Scientist: The site on this bacterial DUF433 domain-containing protein is mostly loop, with charged side chains set among methionine, proline and tyrosine. How does an antibody Fv cover the greasy parts while satisfying the polar groups between them?

The target sequence is: MQNLTRITRNPEVMGGKPCIRGIRVTVGTIVGLMASGHTTSQILAAYPYLEEADIYEALAYAAWRVEEIEVPLENPSIAISS

The starting Fv is: VH: QVQLQESGPGLVKPSETLSLTCTVSGFSASDADIHWVRQAPGKGLEWLGVIYDSGTTHYNTPFTSRLTISVDTSKNQFSLKLSSVTAADTAVYYCAREDDLGFDHWGQGTLVTVSS VL: EIVLTQSPDFQSVTPKEKVTITCRASQSVKFFLHWYQQKPDQSPKLLIKHAKMLQSGIPSRFSGSGSGTDFTLTINSLEAEDAATYYCQQSDELPLTFGQGTKLEIK

The predicted pose of the binder on its target:
């Protein structure tokens, strides 16, 4: 399992949803666009401060969540227990 | 088909609590981020607050002491309560669903008049 | 809080003309700016998300541009049905805020 350096969770950002590098773009948004048939190029054009690696880390995070395996986040912004 | 519909009393007396319901269909309330926005007659749009799918809420600064937004997922309903109302709270109240930061679906709005 | 200032407040426009509406933010909102159309006695309708992303079902004569603090909504060839009030809205930070609106009327 790759270490996810680009995925952040902060309760002050999008209610604590997993986001890209602390900005208000969620993993769910990226995965949903891919699932709807958007290419990585189309996503990067619509979200100009995203990088291709952000998209693949969002997919990796989603894959981890489906399998319910603990994934270390290398750059946690703020981790708050529920 | 995604739909949102606001309901509640159209008239509220000053100092009382304004209470509204937003009933949603075509999606589950447990999967949605819902915002409340109001519009005084002839004026612009004012954001009131949000409830996220987690149940977390955030309110616009002027309303933090008076506003409560909640959800009843078993009824697919959101609620807004605004206490201690004055004539300045007369407005059309909207609930709206957020999708990727934009408000892609809005209710029809309900006019609430604050008057003796 | 982020203040959005639209220009102009009001514009009377001839059909088929190009219309531009501007929105200026008091600080950078990156690309987190959205445009809505509101016709009398109707709910707002999302036209453009993320400064430039035209929403499904919205005519291609609408387009958005800008980033940071300066944004523009363009209607390339105005039609009579476009008479409405237009709002910009930022979602870069809470509290979410709207511009004061721009009313377009048909000459």

Colleague: Every structure and binding outcome here is a computed prediction, not a measurement. Numbering is sequential along each chain, with no antibody scheme.

In the starting model, VH D33 forms a salt bridge with target K17, and VH Y52 lies against target M14 and G15. VH L101, VL F32 and VL S91 gather around target R24. VH D100, VL H50 and VL M53 meet target Y47, while VL F31 covers target P48 and Y49. This is our first template, the best design so far, on which each variant is built and against which it is judged.

Scientist: Pick the word for the binding of the VL D92P variant: stronger or weaker?

Colleague: Much weaker, by prediction. D92 in CDR-L3 only grazes target R24, yet with proline the Fv has no reliable placement. Proline removes a negative charge near the arginine and restricts the backbone, which may disturb the hydrogen bond from neighboring VL S91.

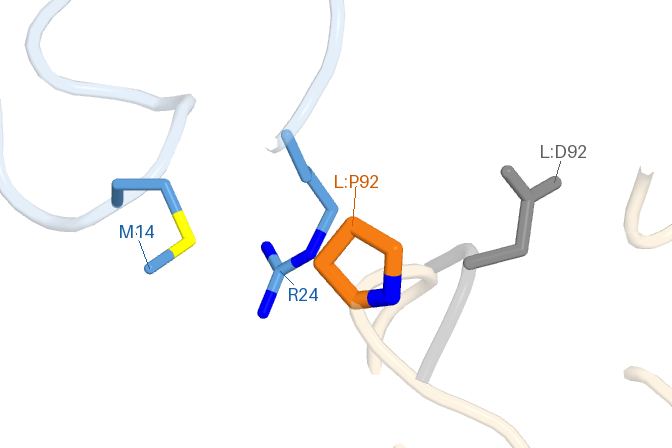
VL D92P is overlaid on the template's pose, with the old side chain gray, the new one orange, and target M14 and R24 blue. In every panel, a dashed line is a polar contact in that particular model; only those that persist from model to model count as bonds in the text.

Scientist: True or false: VH D99N/VL D92K would cost the Fv some binding.

Colleague: True, predicted binding is lost, and the pose becomes uncertain. VH D99 in CDR-H3 has no lasting target contact in the template. Lysine at VL 92 could repel target R24, but this pair cannot show which change is responsible.

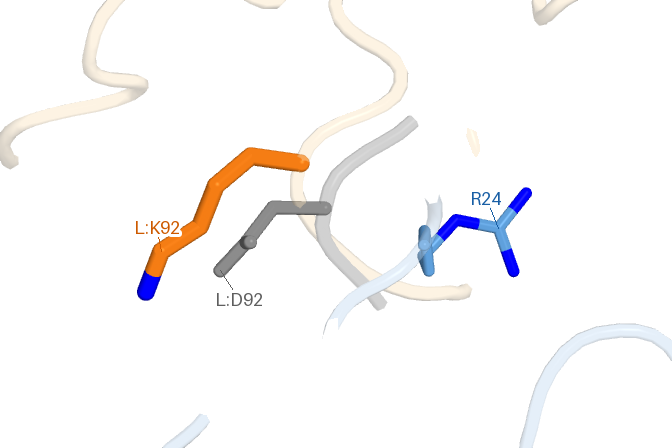
VL D92K is shown with target R24.

Scientist: VL H50Y: good idea or bad idea for binding?

Colleague: Bad idea; modelled binding drops. H50 in CDR-L2 rests against target Y47, and with tyrosine no dependable complex emerges. The larger ring may not fit that space.

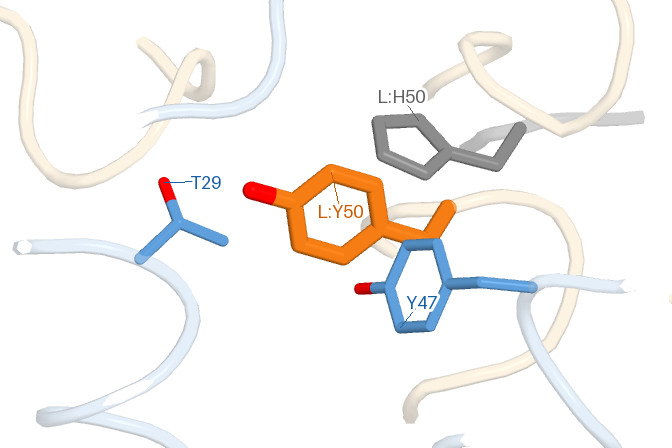
VL H50Y is shown with target T29 and Y47.

Scientist: Is binding stronger or weaker with VL F32T?

Colleague: Weaker, in the prediction. F32 in CDR-L1 lies against target R24 and V25, whereas the threonine variant finds no convincing pose. A small polar side chain probably cannot replace the broad face that a ring offers to arginine and valine.

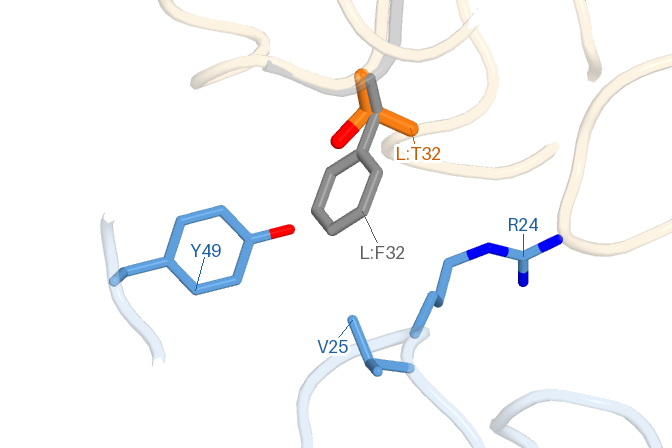
VL F32T is overlaid on the template's pose, with target R24, V25 and Y49.

Scientist: True or false: VH L101T would give up some binding.

Colleague: False; it gains predicted binding and becomes the template. Threonine at this CDR-H3 position touches target M14 and R24, as leucine does. Elsewhere, VL K30 gains contact with target I23 and VL F31 with target V25, while VH D100 loses target T29. A smaller, more polar residue may suit the arginine's surroundings and let CDR-L1 settle closer.

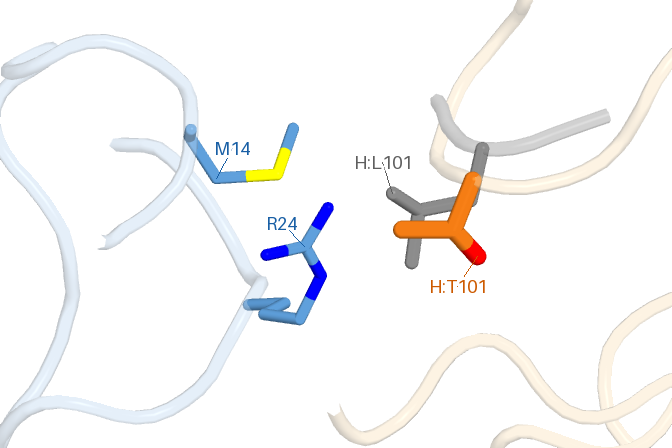
VH L101T is shown with target M14 and R24.

Scientist: Is VL Q55E a good idea or a bad one?

Colleague: A bad one; computed binding drops sharply. Neither residue at this CDR-L2 position holds a target contact, so the effect looks indirect. VH E98 gains a salt bridge with target R24, but packing is lost between VH H58 and target E12, VH D100 and target Y47, and VH T101 and target M14. The contacts do not reveal why the added charge does this.

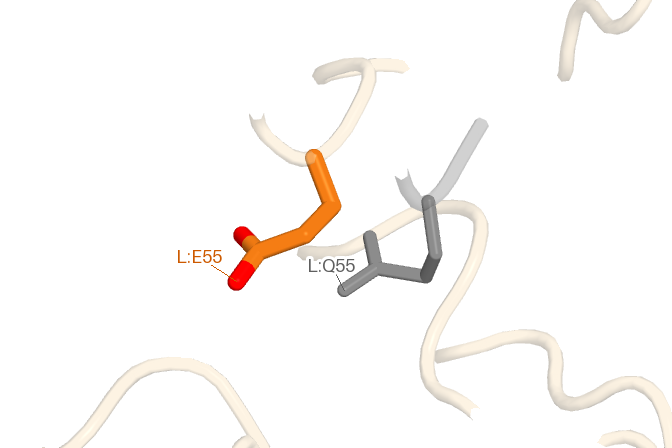
VL Q55E is shown, with no target residue close enough to draw.

Scientist: Which word fits VH Y52M, stronger or weaker?

Colleague: Weaker binding is predicted. Y52 in CDR-H2 covers target M14 and G15, but methionine keeps no steady contact and the Fv sits differently. Glycine leaves the target backbone exposed, and a flat ring probably covers it better than a flexible chain.

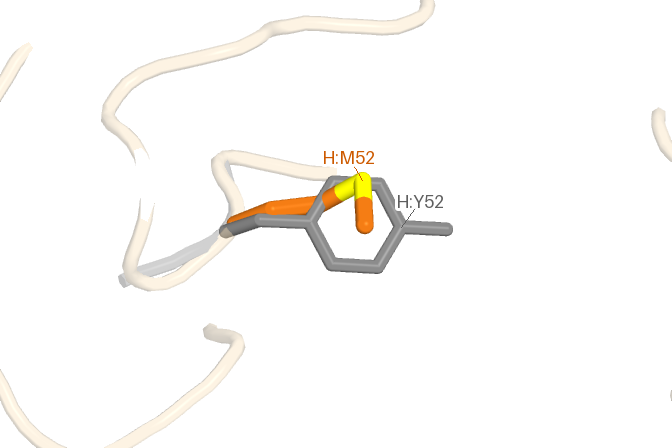
VH Y52M is shown with the template overlaid on the variant's pose and no target residue in drawing range.

Scientist: True or false: VH Y52I/S54H would cost some binding.

Colleague: True, according to the model. The pose again changes, and neither new residue engages the target, so both the tyrosine's packing and the light touch of VH S54 on target G15 disappear. That fits a need for tyrosine, though the histidine may contribute too.

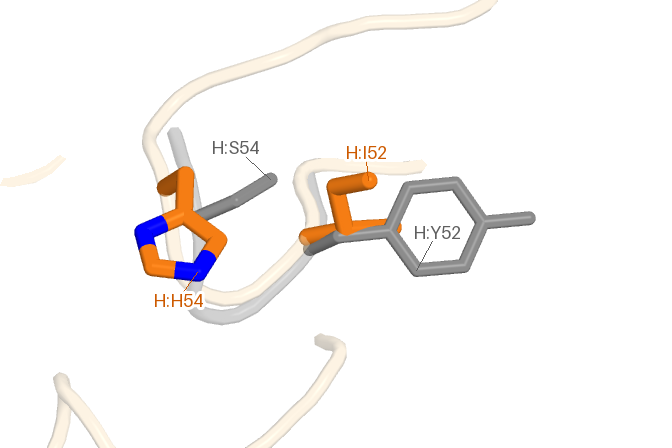
VH Y52I/S54H is shown with the template overlaid on the variant's pose and no target residue near enough to draw.

Scientist: And VH D100K, good idea or bad?

Colleague: Bad; predicted binding falls steeply. D100 in CDR-H3 both touches target Y47 and hydrogen-bonds to it, while the lysine variant has no trustworthy pose. Aspartate can accept a hydrogen bond from a tyrosine hydroxyl. Lysine, longer and positive, cannot, which may explain the loss.

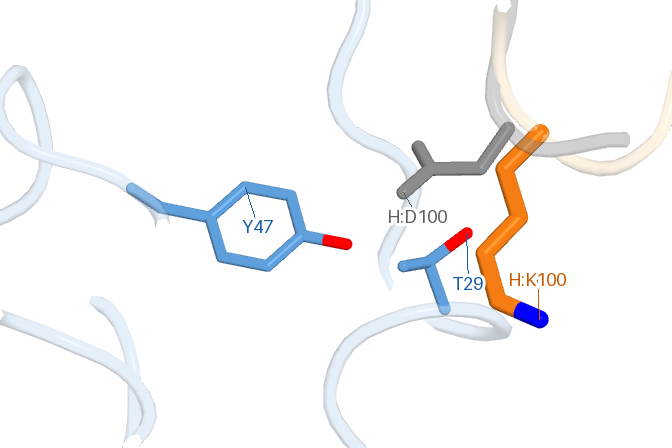
VH D100K is overlaid on the template's pose, with target T29 and Y47.

Scientist: Stronger or weaker for VH D100T/VL H50L?

Colleague: Far weaker, as computed, with no reliable pose. Both original residues meet target Y47, so the variant alters that tyrosine's partners on both chains. Losing a carboxylate and a polar ring together plausibly undoes the fit, but their shares cannot be separated.

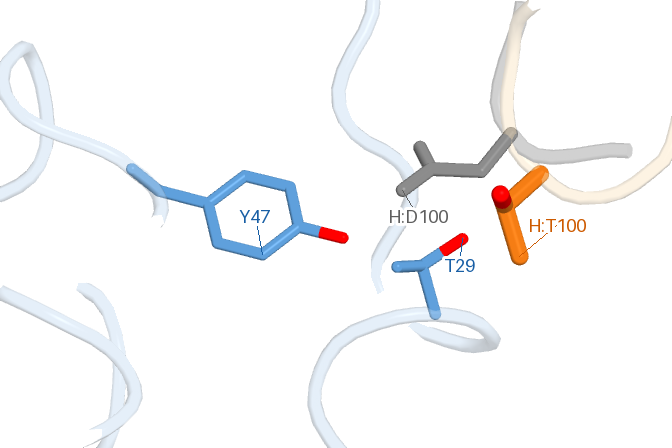
VH D100T is overlaid on the template's pose, with target T29 and Y47.

Scientist: True or false: VH D33P would loosen the hold on the target.

Colleague: True, and the predicted loss is large. D33 in CDR-H1 pairs with target K17; proline makes no lasting contact, and the Fv adopts another pose. The missing salt bridge is a likely cause, although proline may also distort the loop.

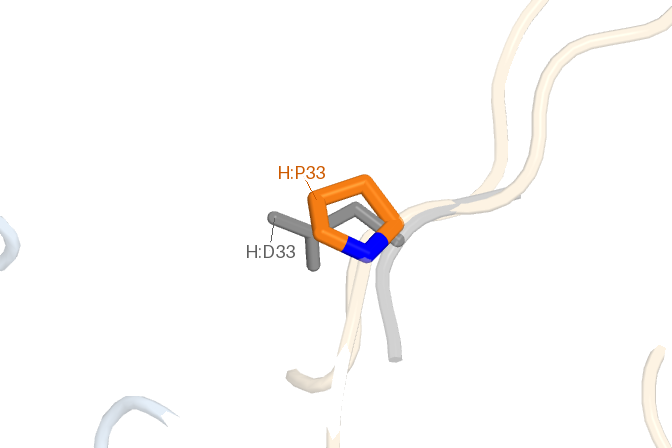
VH D33P is shown with the template overlaid on the variant's pose and no target residue close enough to draw.

Scientist: VH D99N/VL L94S: good idea or bad idea?

Colleague: Good idea; predicted affinity rises, and both changes join VH L101T in the template. VH 99 has no steady target contact before or after. In CDR-L3, L94 brushes target E12 and R24, while serine brushes only R24. VH T101 also loses contact with target M14. These contacts do not explain the gain, and neither change can take the credit alone.

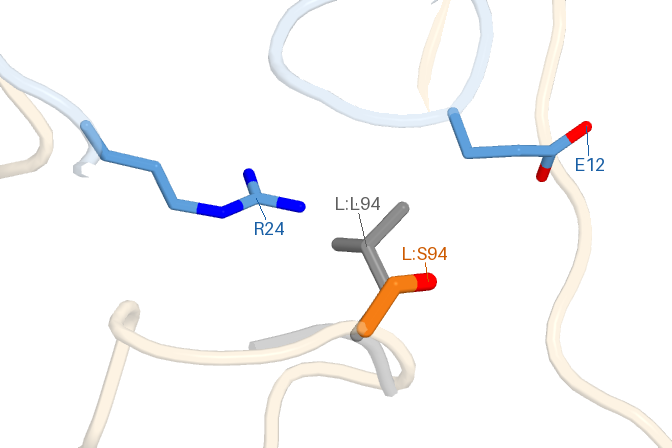
VL L94S is shown with target E12 and R24.

Scientist: Pick the word for VH Y52F: stronger or weaker?

Colleague: Much weaker, the prediction says. Phenylalanine still covers target M14 and G15, and VH D100 regains target T29, but VH T101 loses target R24 and VL F31 loses target V25. Only a hydroxyl is removed, so a ring alone seems insufficient. The hydroxyl may help organize the polar surroundings of the arginine.

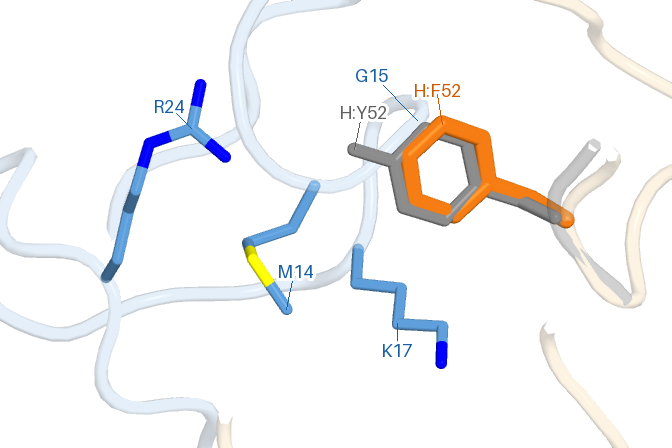
VH Y52F is shown with target M14, G15, K17 and R24.

Scientist: True or false: VL M53V would sacrifice some binding.

Colleague: True, modelled binding is lost. In this template, M53 in CDR-L2 just reaches target A46, and valine makes no steady contact. VH H58 also loses its hydrogen bond to the backbone of target P11 and its contact with target E12, while VL F31 loses target V25. The shorter, branched side chain may let the whole Fv shift.

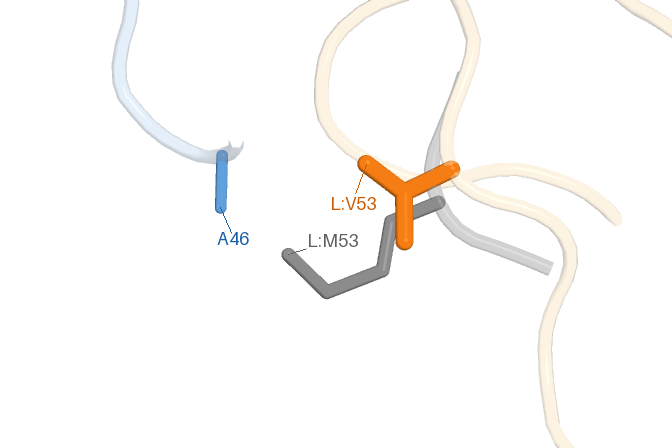
VL M53V is shown with target A46.

Scientist: What about VL H50Y on the current template, good idea or bad?

Colleague: Bad; expected binding drops a long way. Histidine still lies against target Y47, and tyrosine again leaves the placement uncertain. A loss on both templates suggests a local preference for the smaller ring.

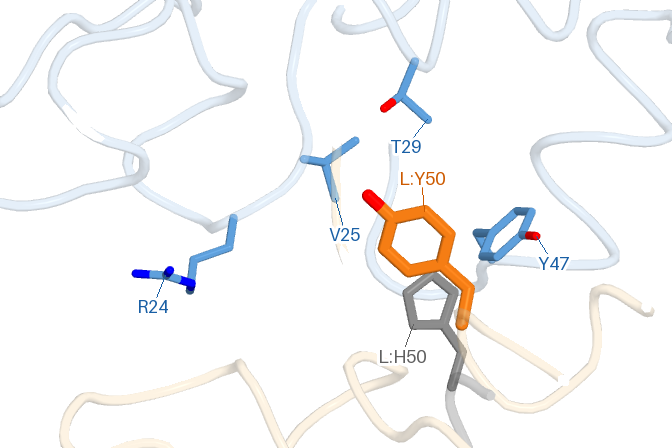
VL H50Y is shown with target R24, V25, T29 and Y47.

Scientist: Does VH T101N bind more strongly or more weakly?

Colleague: More strongly, by prediction, so it becomes the template. Threonine simply rests against target R24, whereas asparagine hydrogen-bonds to both its backbone and its side chain. That arginine also gains a hydrogen bond from VH Y52 and a salt bridge with VH E98, while losing its bond to the VL D92 backbone. VL M53 regains target Y47. The amide can both donate and accept hydrogen bonds, and it probably helps complete a polar network around the arginine.

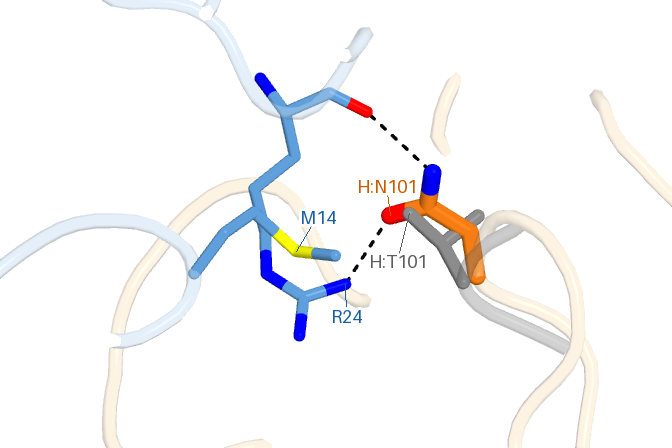
VH T101N is shown with target M14 and R24.

Scientist: Which design is best overall?

Colleague: That one, carrying VH D99N/L101N and VL L94S relative to the start. Its predicted binding is far better than the starting design's, and its interface is modelled with confidence.

Its sequence is: VH: QVQLQESGPGLVKPSETLSLTCTVSGFSASDADIHWVRQAPGKGLEWLGVIYDSGTTHYNTPFTSRLTISVDTSKNQFSLKLSSVTAADTAVYYCARENDNGFDHWGQGTLVTVSS VL: EIVLTQSPDFQSVTPKEKVTITCRASQSVKFFLHWYQQKPDQSPKLLIKHAKMLQSGIPSRFSGSGSGTDFTLTINSLEAEDAATYYCQQSDESPLTFGQGTKLEIK

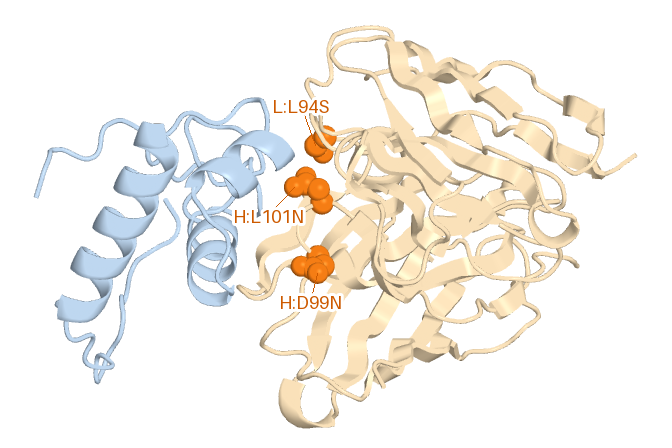
The whole final complex is shown with the target pale blue, the binder pale orange, and side chains that differ from the start as orange spheres.

Scientist: So what does this target want from a binder?

Colleague: The predictions favor polar partners backed by rings. Around target R24, that means a small amide at VH 101, a carboxylate at VH 98 and an aromatic face at VL 32. VH 52 is best as tyrosine, with its ring over target M14 and G15 and its hydroxyl available to R24. Target K17 is met by acids at VH 33 and, in the final model, VH 53. Target Y47 favors aspartate at VH 100, histidine at VL 50 and methionine's reach at VL 53, with VL F31 alongside.

The predictions disfavor proline at VH 33 or VL 92, lysine at VH 100, tyrosine at VL 50, and trimming VH Y52 or VL F32. They also disfavor glutamate at VL 55, which shows that a position outside the interface can matter, and that a new salt bridge need not make up for packing lost elsewhere.